Client: The target is a LytTr DNA-binding domain protein from Fructobacillus: MKSHFHANHNLGPDEIEVTVSAADQGPVVNQLLDYLDAFQTSQPTVLTVKTADEIRLIKIDDIIYVTILEDILSIVTKTTVIEVRERLAHFQARTNPQKFVQISRHALINLDHLTSLSNSFSGNMTAHLLGNHQVTVSRRYVKNLTQRFGL

The starting nanobody is: QVQLVESGGGSAQPGGSLRLSCAVSGSISFNAKIGWFRQAPGKQRELVARILGPTGSTNYADSVKGRFTISRDNGWNTVYLQSNSLKPEDSAVYYCNVKAISEEDDDEEDYWGQGTQVTVSS

This is the structural model for those sequences.
């Protein structure tokens, strides 16, 4: 399957038109059209990221947290760490803001994998995540996180 | 503040081994990157190996894969580079590096050790 991007200036800024070209509309084409319909009406389940050598497909539910350091985004999944050159805000925009919450200038967590919060000194908190991961919630972001739980 | 003290450098024969150590003082953030770089005379400093603080995920330069192993203790007080099957081209000054986020400022910080010489005789 090949894919191409064409700019269409007649479309609105958030509008996407997808054309599927095949010899016939068979079962595989119908499955693809169903997938595209689900993409528009539901939250994404898969992300693509471009590394130096390849395009990787990542299930969003597999992502535990994401950090950025020196313009390199580290995507920590249940099984591996994927490093890509992508800005934190750009990555967050491609995900579900109900699931991925910014907890510092340098990190997002997946709330589906948050197991507990504990206090730390200096107004910071520690977020405990699936797989015994621990990440620091910067004190300036504590309210952003706790408001999600009515705290 | 983070401070780095390197040790374990010295001379080795080809095929020999050295274990470099980097003692890390101070607090390191959960998303720190800790690694070893090296610089031979007249060459640019290059990454040898690094480890992510929270996950333990490692990355190696192609020239050292299968020969060098980076590790850390559970308290992240010491980072090691076990350097096996040493070759003359491994001769360089080796530097410990920590790239981290300051928990006080949420700023990126970059810390370097003083370097330790590794010399592999020909």

Consultant: All the structures and binding effects here are computed estimates, and none has been tested experimentally.

Client: Numbering each chain sequentially, what's the binder replacement F30Y likely to do to binding?

Consultant: Likely enhance it, by prediction. In CDR1, tyrosine keeps phenylalanine's packing against the target's Y65, V135 and T136, though not T67. Nearby, binder N31 gains a hydrogen bond to target T67, while binder K33 bonds to the backbone of target L69 and moves its salt bridge from E83 to E70. The benefit may come from these neighbors. This mutant becomes the parent, the design we build on.

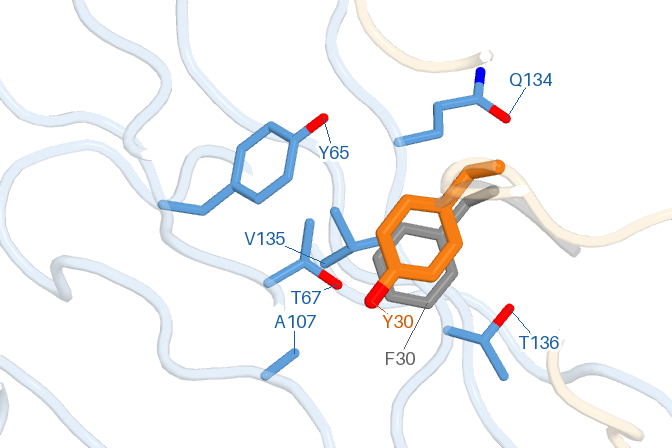
F30Y, with the old side chain in gray, the new in orange, and target residues including Y65, T67, V135 and T136 in blue. Here and below, any dashes link polar atoms that lie close in one sampled model; the text goes by what most predictions agree on, which may be fewer bonds.

Client: Does the mutant with Y30F and T55A outperform the parent?

Consultant: No, predicted performance is on par. Phenylalanine trades target T136 for T67, and alanine in CDR2 touches target E83 as well as V81. Since Y30F alone would restore the starting design, T55A may be compensating. The parent stays.

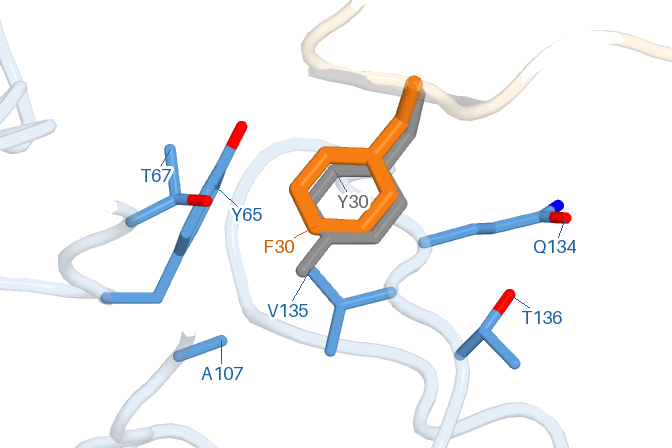
Y30F beside target Y65, T67, V135 and T136.

Client: Would D107E tighten or loosen the grip on the target?

Consultant: Neither is expected. Either acid at this CDR3 position forms a salt bridge with target R105, so the extra length seems to add nothing. We keep aspartate.

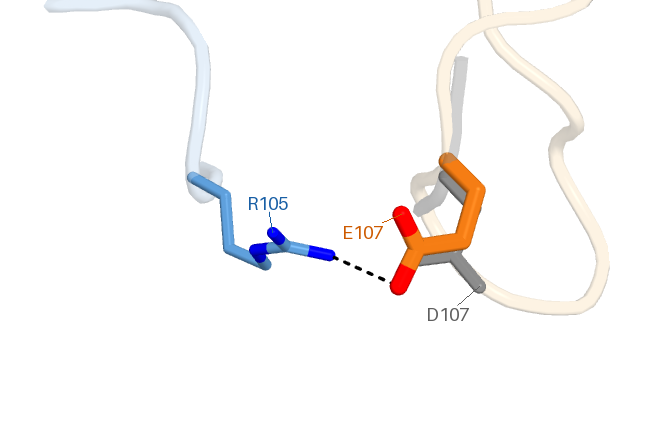
D107E beside target R105.

Client: Does D106E improve complementarity at the interface?

Consultant: No, predicted binding is about unchanged. This CDR3 residue keeps its hydrogen bonds with target R105, exchanges one to H106 for one to S138, and adds packing against S104. Binder N31 and K33 lose hydrogen bonds, so gains and losses may cancel. It isn't adopted.

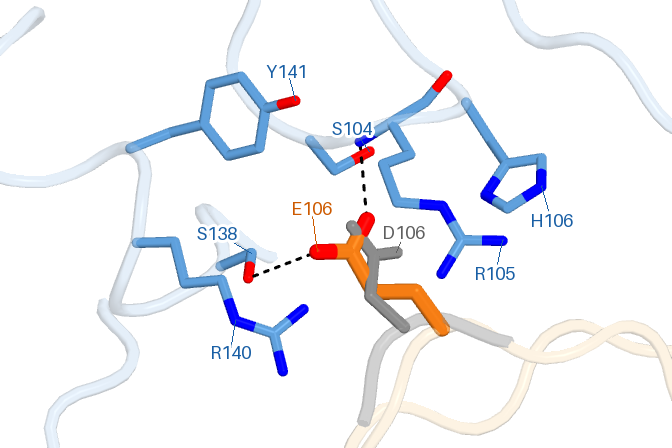
D106E among target S104, R105, H106 and S138.

Client: How would you tag Y30V: better, worse or tie?

Consultant: A predicted tie. The smaller valine reaches target Y65 but no longer V135 or T136. New contacts elsewhere, including a hydrogen bond from binder T55 to target E83, may make up the difference. Tyrosine stays, although a ring appears optional here.

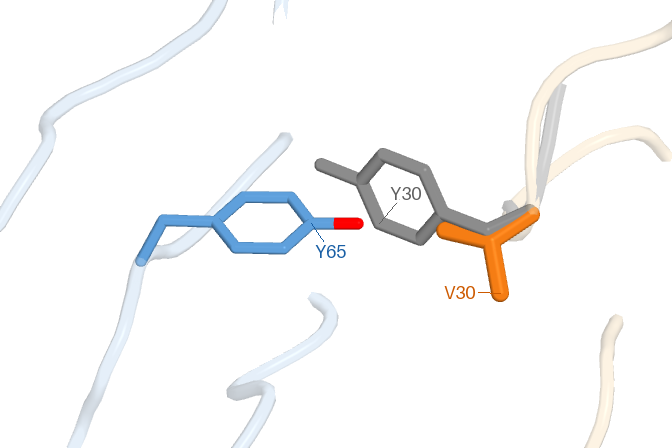
Y30V near target Y65, with the old binder laid onto the new pose.

Client: Could R50P with D106L boost affinity?

Consultant: No, the pair is predicted to reduce it and is dropped. Proline in CDR2 removes a salt bridge to target E70. Leucine gives up aspartate's hydrogen bonds with target R105, resting against T136 and S138 while its backbone bonds to H106. Either loss could matter, as could proline's rigidity, and this mutant can't separate them.

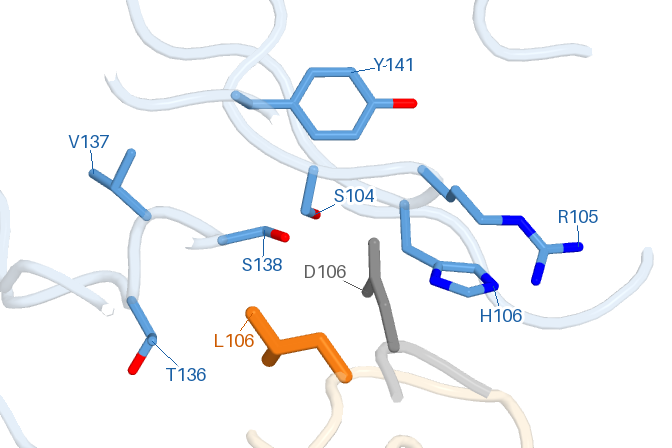
D106L among target R105, H106, T136 and S138.

Client: What's L52K likely to do to binding?

Consultant: Likely nothing, as modelled. The CDR2 leucine lies against target E83, whereas lysine finds no lasting partner despite its opposite charge. Binder Y30 shifts from target V135 toward V76 and V81. The leucine contact looks dispensable, but the parent is retained.

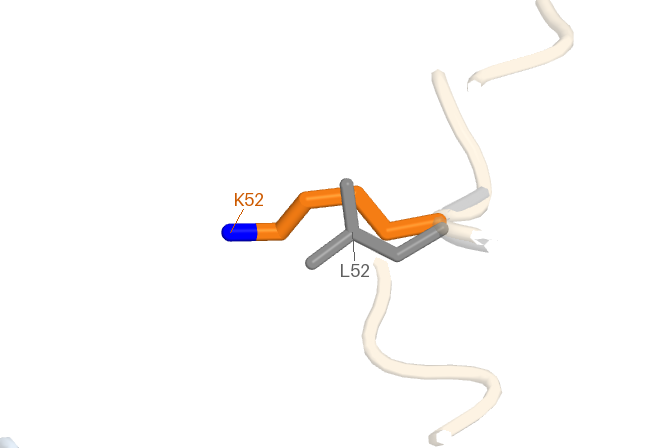
L52K, with the old binder laid onto the new pose and no target residue near enough to draw.

Client: Is it fair to say R50G outperforms the parent?

Consultant: No, it is modelled as on par, so arginine stays. Glycine loses the salt bridge to target E70, while binder N31 and T55 find hydrogen bonds to the target's I68 backbone and E83, respectively. Losing that bridge therefore probably doesn't explain the R50P and D106L result by itself.

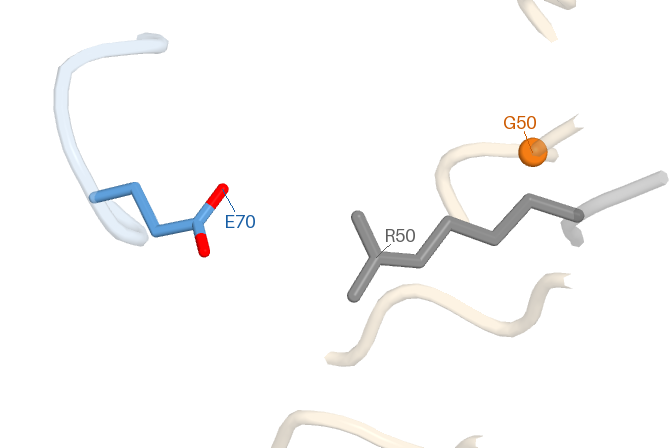
R50G beside target E70.

Client: Would K99R tighten or loosen the grip?

Consultant: Tighten it, by prediction. The parent's CDR3 lysine lies against target L69 and E70. Arginine leaves L69 but both touches E70 and forms a salt bridge with it, while binder K33 gives up its own bridge there. Arginine's broad, charged tip may meet that carboxylate more favorably. K99R joins F30Y in the parent.

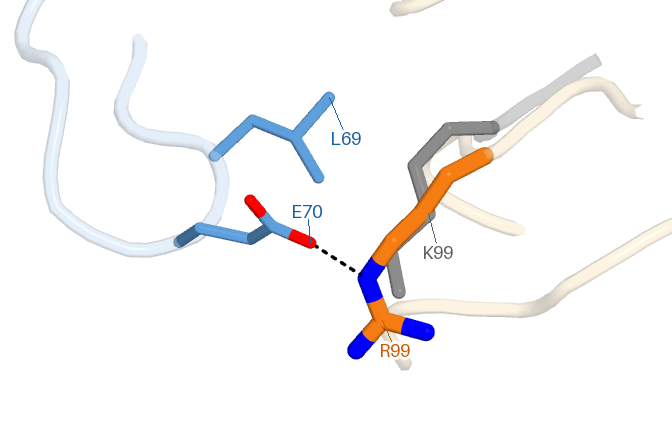
K99R beside target L69 and E70.

Client: Do P54G and D105P together improve the fit?

Consultant: No, computed binding worsens. In CDR2, proline's packing against target E83 gives way to a backbone hydrogen bond. Position 105 in CDR3 has no persistent target contact before or after. The contacts don't explain the decline, though both replacements could alter loop flexibility. Neither is kept.

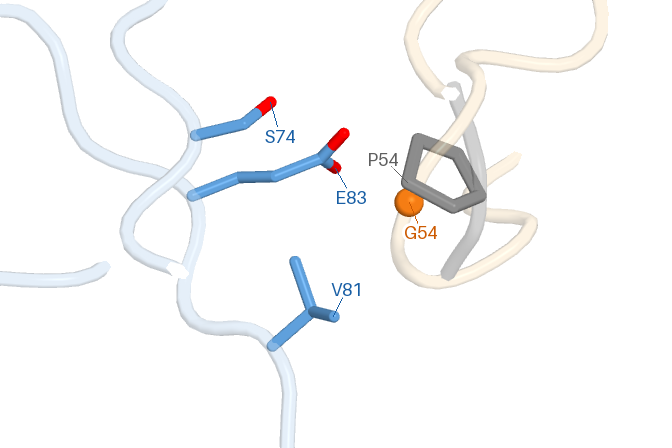
P54G near target S74, V81 and E83.

Client: Is D107E better, worse or a tie now that the parent carries R99?

Consultant: Again a predicted tie, and it isn't adopted. The salt bridge to target R105 persists, although binder D106 loses a hydrogen bond to target S138. Either acid seems to serve.

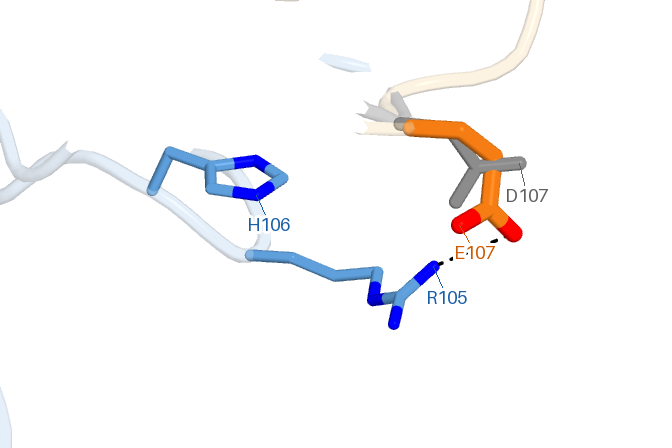
D107E beside target R105 and H106.

Client: Could K33E boost affinity?

Consultant: No, it is predicted to reduce binding sharply. The CDR1 lysine lies against target L69 and E70, and the mutant can't be placed reliably on the target, so its contacts are unknown. Repulsion is a plausible cause, because glutamate would put a negative charge beside E70. Lysine stays.

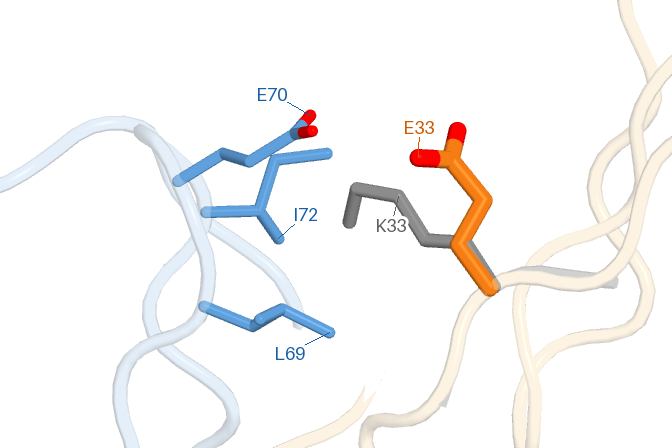
K33E laid onto the parent's pose, near target L69, E70 and I72.

Client: What are P54S and E108S likely to do together?

Consultant: They are expected to diminish binding greatly. In the parent, binder P54 touches target E83, while E108 in CDR3 nestles against target L69, E70 and H106 and hydrogen-bonds to the E70 backbone. No dependable bound structure emerges for the mutant. Serine is probably too short to do the glutamate's job, but P54S may share the blame. Both are discarded.

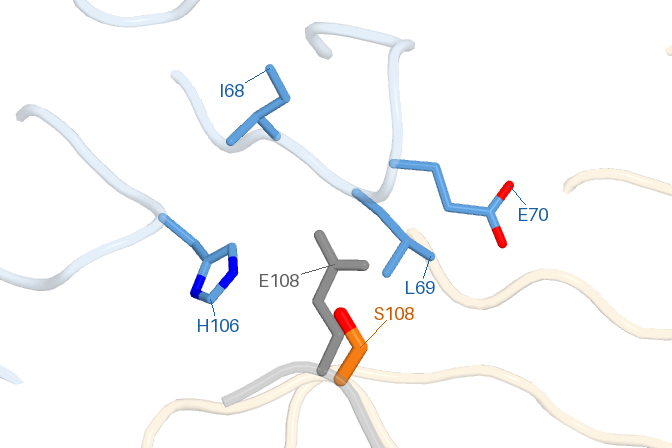
E108S near target I68, L69, E70 and H106.

Client: Does I101P outperform the parent?

Consultant: No, it is predicted to underperform by a wide margin. The CDR3 isoleucine rests against target H106, and with proline the binding arrangement becomes uncertain. Proline restricts the backbone and removes its amide hydrogen, so it may distort the loop as well as sacrifice packing. We keep isoleucine.

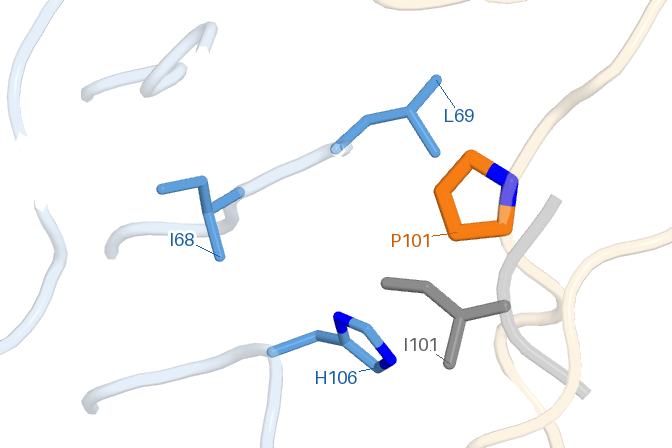
I101P near target I68, L69 and H106.

Client: Would D106V tighten or loosen the grip?

Consultant: Neither, by prediction. Aspartate hydrogen-bonds with target R105, H106 and S138. Valine bonds to H106 through its backbone and sits against T136 and S138, while binder E104 gains a backbone hydrogen bond to target N124. These may offset the lost polar contacts, so the charge appears nonessential. The parent is unchanged.

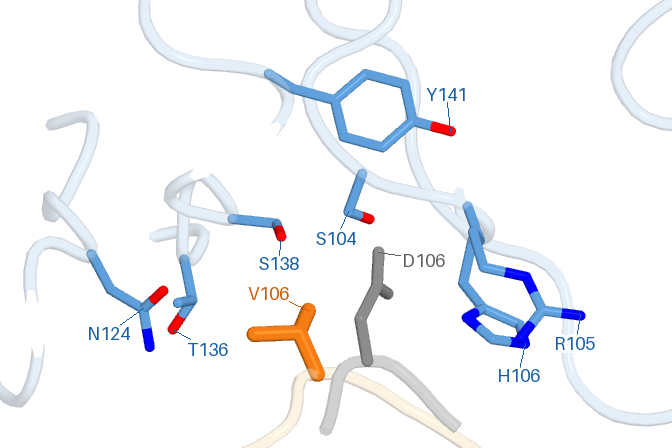
D106V among target R105, H106, N124, T136 and S138.

Client: Does T55S improve complementarity?

Consultant: Yes, modelled binding improves. Serine preserves threonine's hydrogen bond to target E83, but its packing moves from E83 to V81. Binder Y30 leaves target V81 and settles against Y65, T67 and V135. Removing a methyl group may let CDR2 and CDR1 both seat more comfortably. T55S is carried forward.

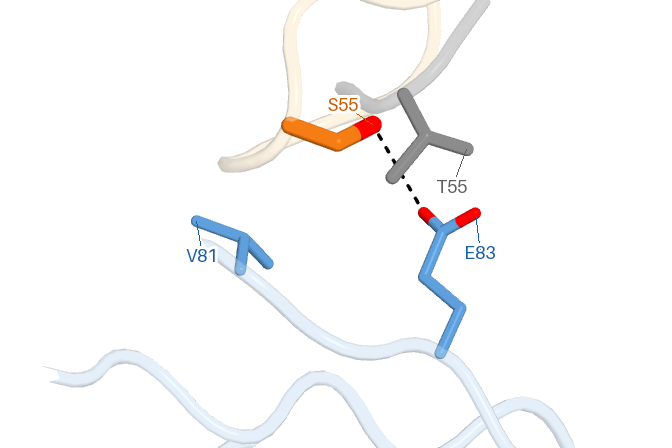
T55S beside target V81 and E83.

Client: How would you tag G53S with P54V: better, worse or tie?

Consultant: Better, by prediction. Position 53 in CDR2 makes no sustained target contact as glycine or serine. Valine keeps proline's packing against target T67 and S74 and exchanges V76 for V81. Hydrogen bonds also appear from binder Y30 to target T67 and from binder S57 to target E83. A reshaped loop may be responsible, though neither replacement can be credited alone. Both enter the parent.

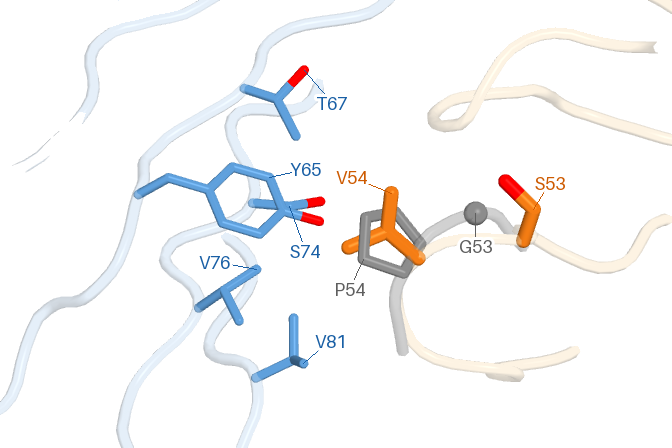
G53S and P54V near target T67, S74, V76 and V81.

Client: Could D106I boost affinity?

Consultant: No, predicted affinity falls. Isoleucine fits against target S104, H106 and S138 and keeps a backbone bond to H106, but loses aspartate's side-chain hydrogen bonds to H106 and the R105 backbone. Binder E104 also loses its backbone bond to target R139. Valine was tolerated in an earlier parent, so extra bulk or the changed surroundings may matter more than lost charge. Aspartate stays.

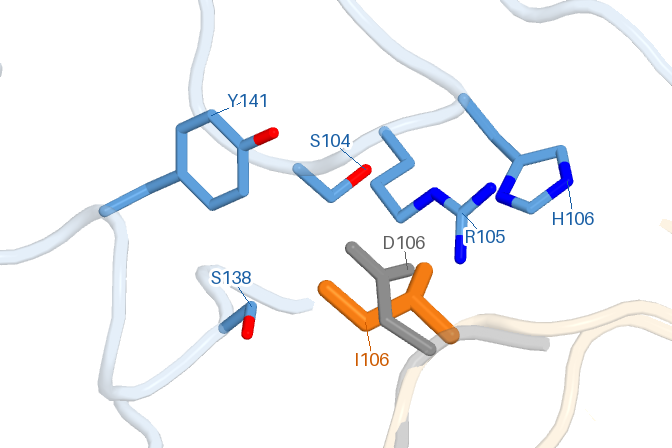
D106I among target S104, R105, H106 and S138.

Client: Which design comes out best overall?

Consultant: The one carrying F30Y, G53S, P54V, T55S and K99R, which is predicted to bind far better than the start: QVQLVESGGGSAQPGGSLRLSCAVSGSISYNAKIGWFRQAPGKQRELVARILSVSGSTNYADSVKGRFTISRDNGWNTVYLQSNSLKPEDSAVYYCNVRAISEEDDDEEDYWGQGTQVTVSS

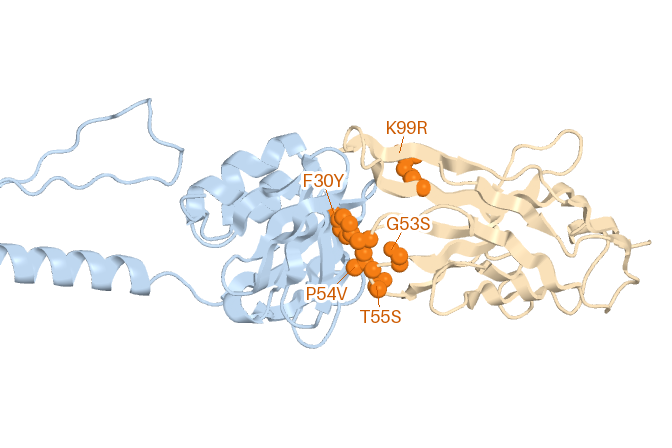
The whole final complex, with the target in pale blue, the binder in pale orange and side chains that differ from the start as orange spheres.

Client: What does this target want from a binder?

Consultant: The predictions favor packing across its strands, with charged partners for its loops. Target E70 is met by positive side chains at binder positions 33 and 99, preferably arginine at 99. Target R105 pairs with either acid at binder position 107. Binder I101 and E108 cover target L69 and H106, with the long glutamate adding hydrogen bonds. Aspartate suits binder position 106, although glutamate and valine tied with it.

Along the strands, tyrosine is favored over phenylalanine at binder position 30, against target Y65, T67, V135 and T136, though valine also tied. In CDR2, the predictions favor S53 and V54 as a pair, plus a small hydroxyl-bearing serine at 55 beside target V81 and E83. Binder R50 and L52 appear less important.

Above all, they argue against an acid at binder position 33, proline at 101, and P54S combined with E108S. D106I is also disfavored, as are the pairs R50P with D106L and P54G with D105P, whose individual contributions remain unresolved.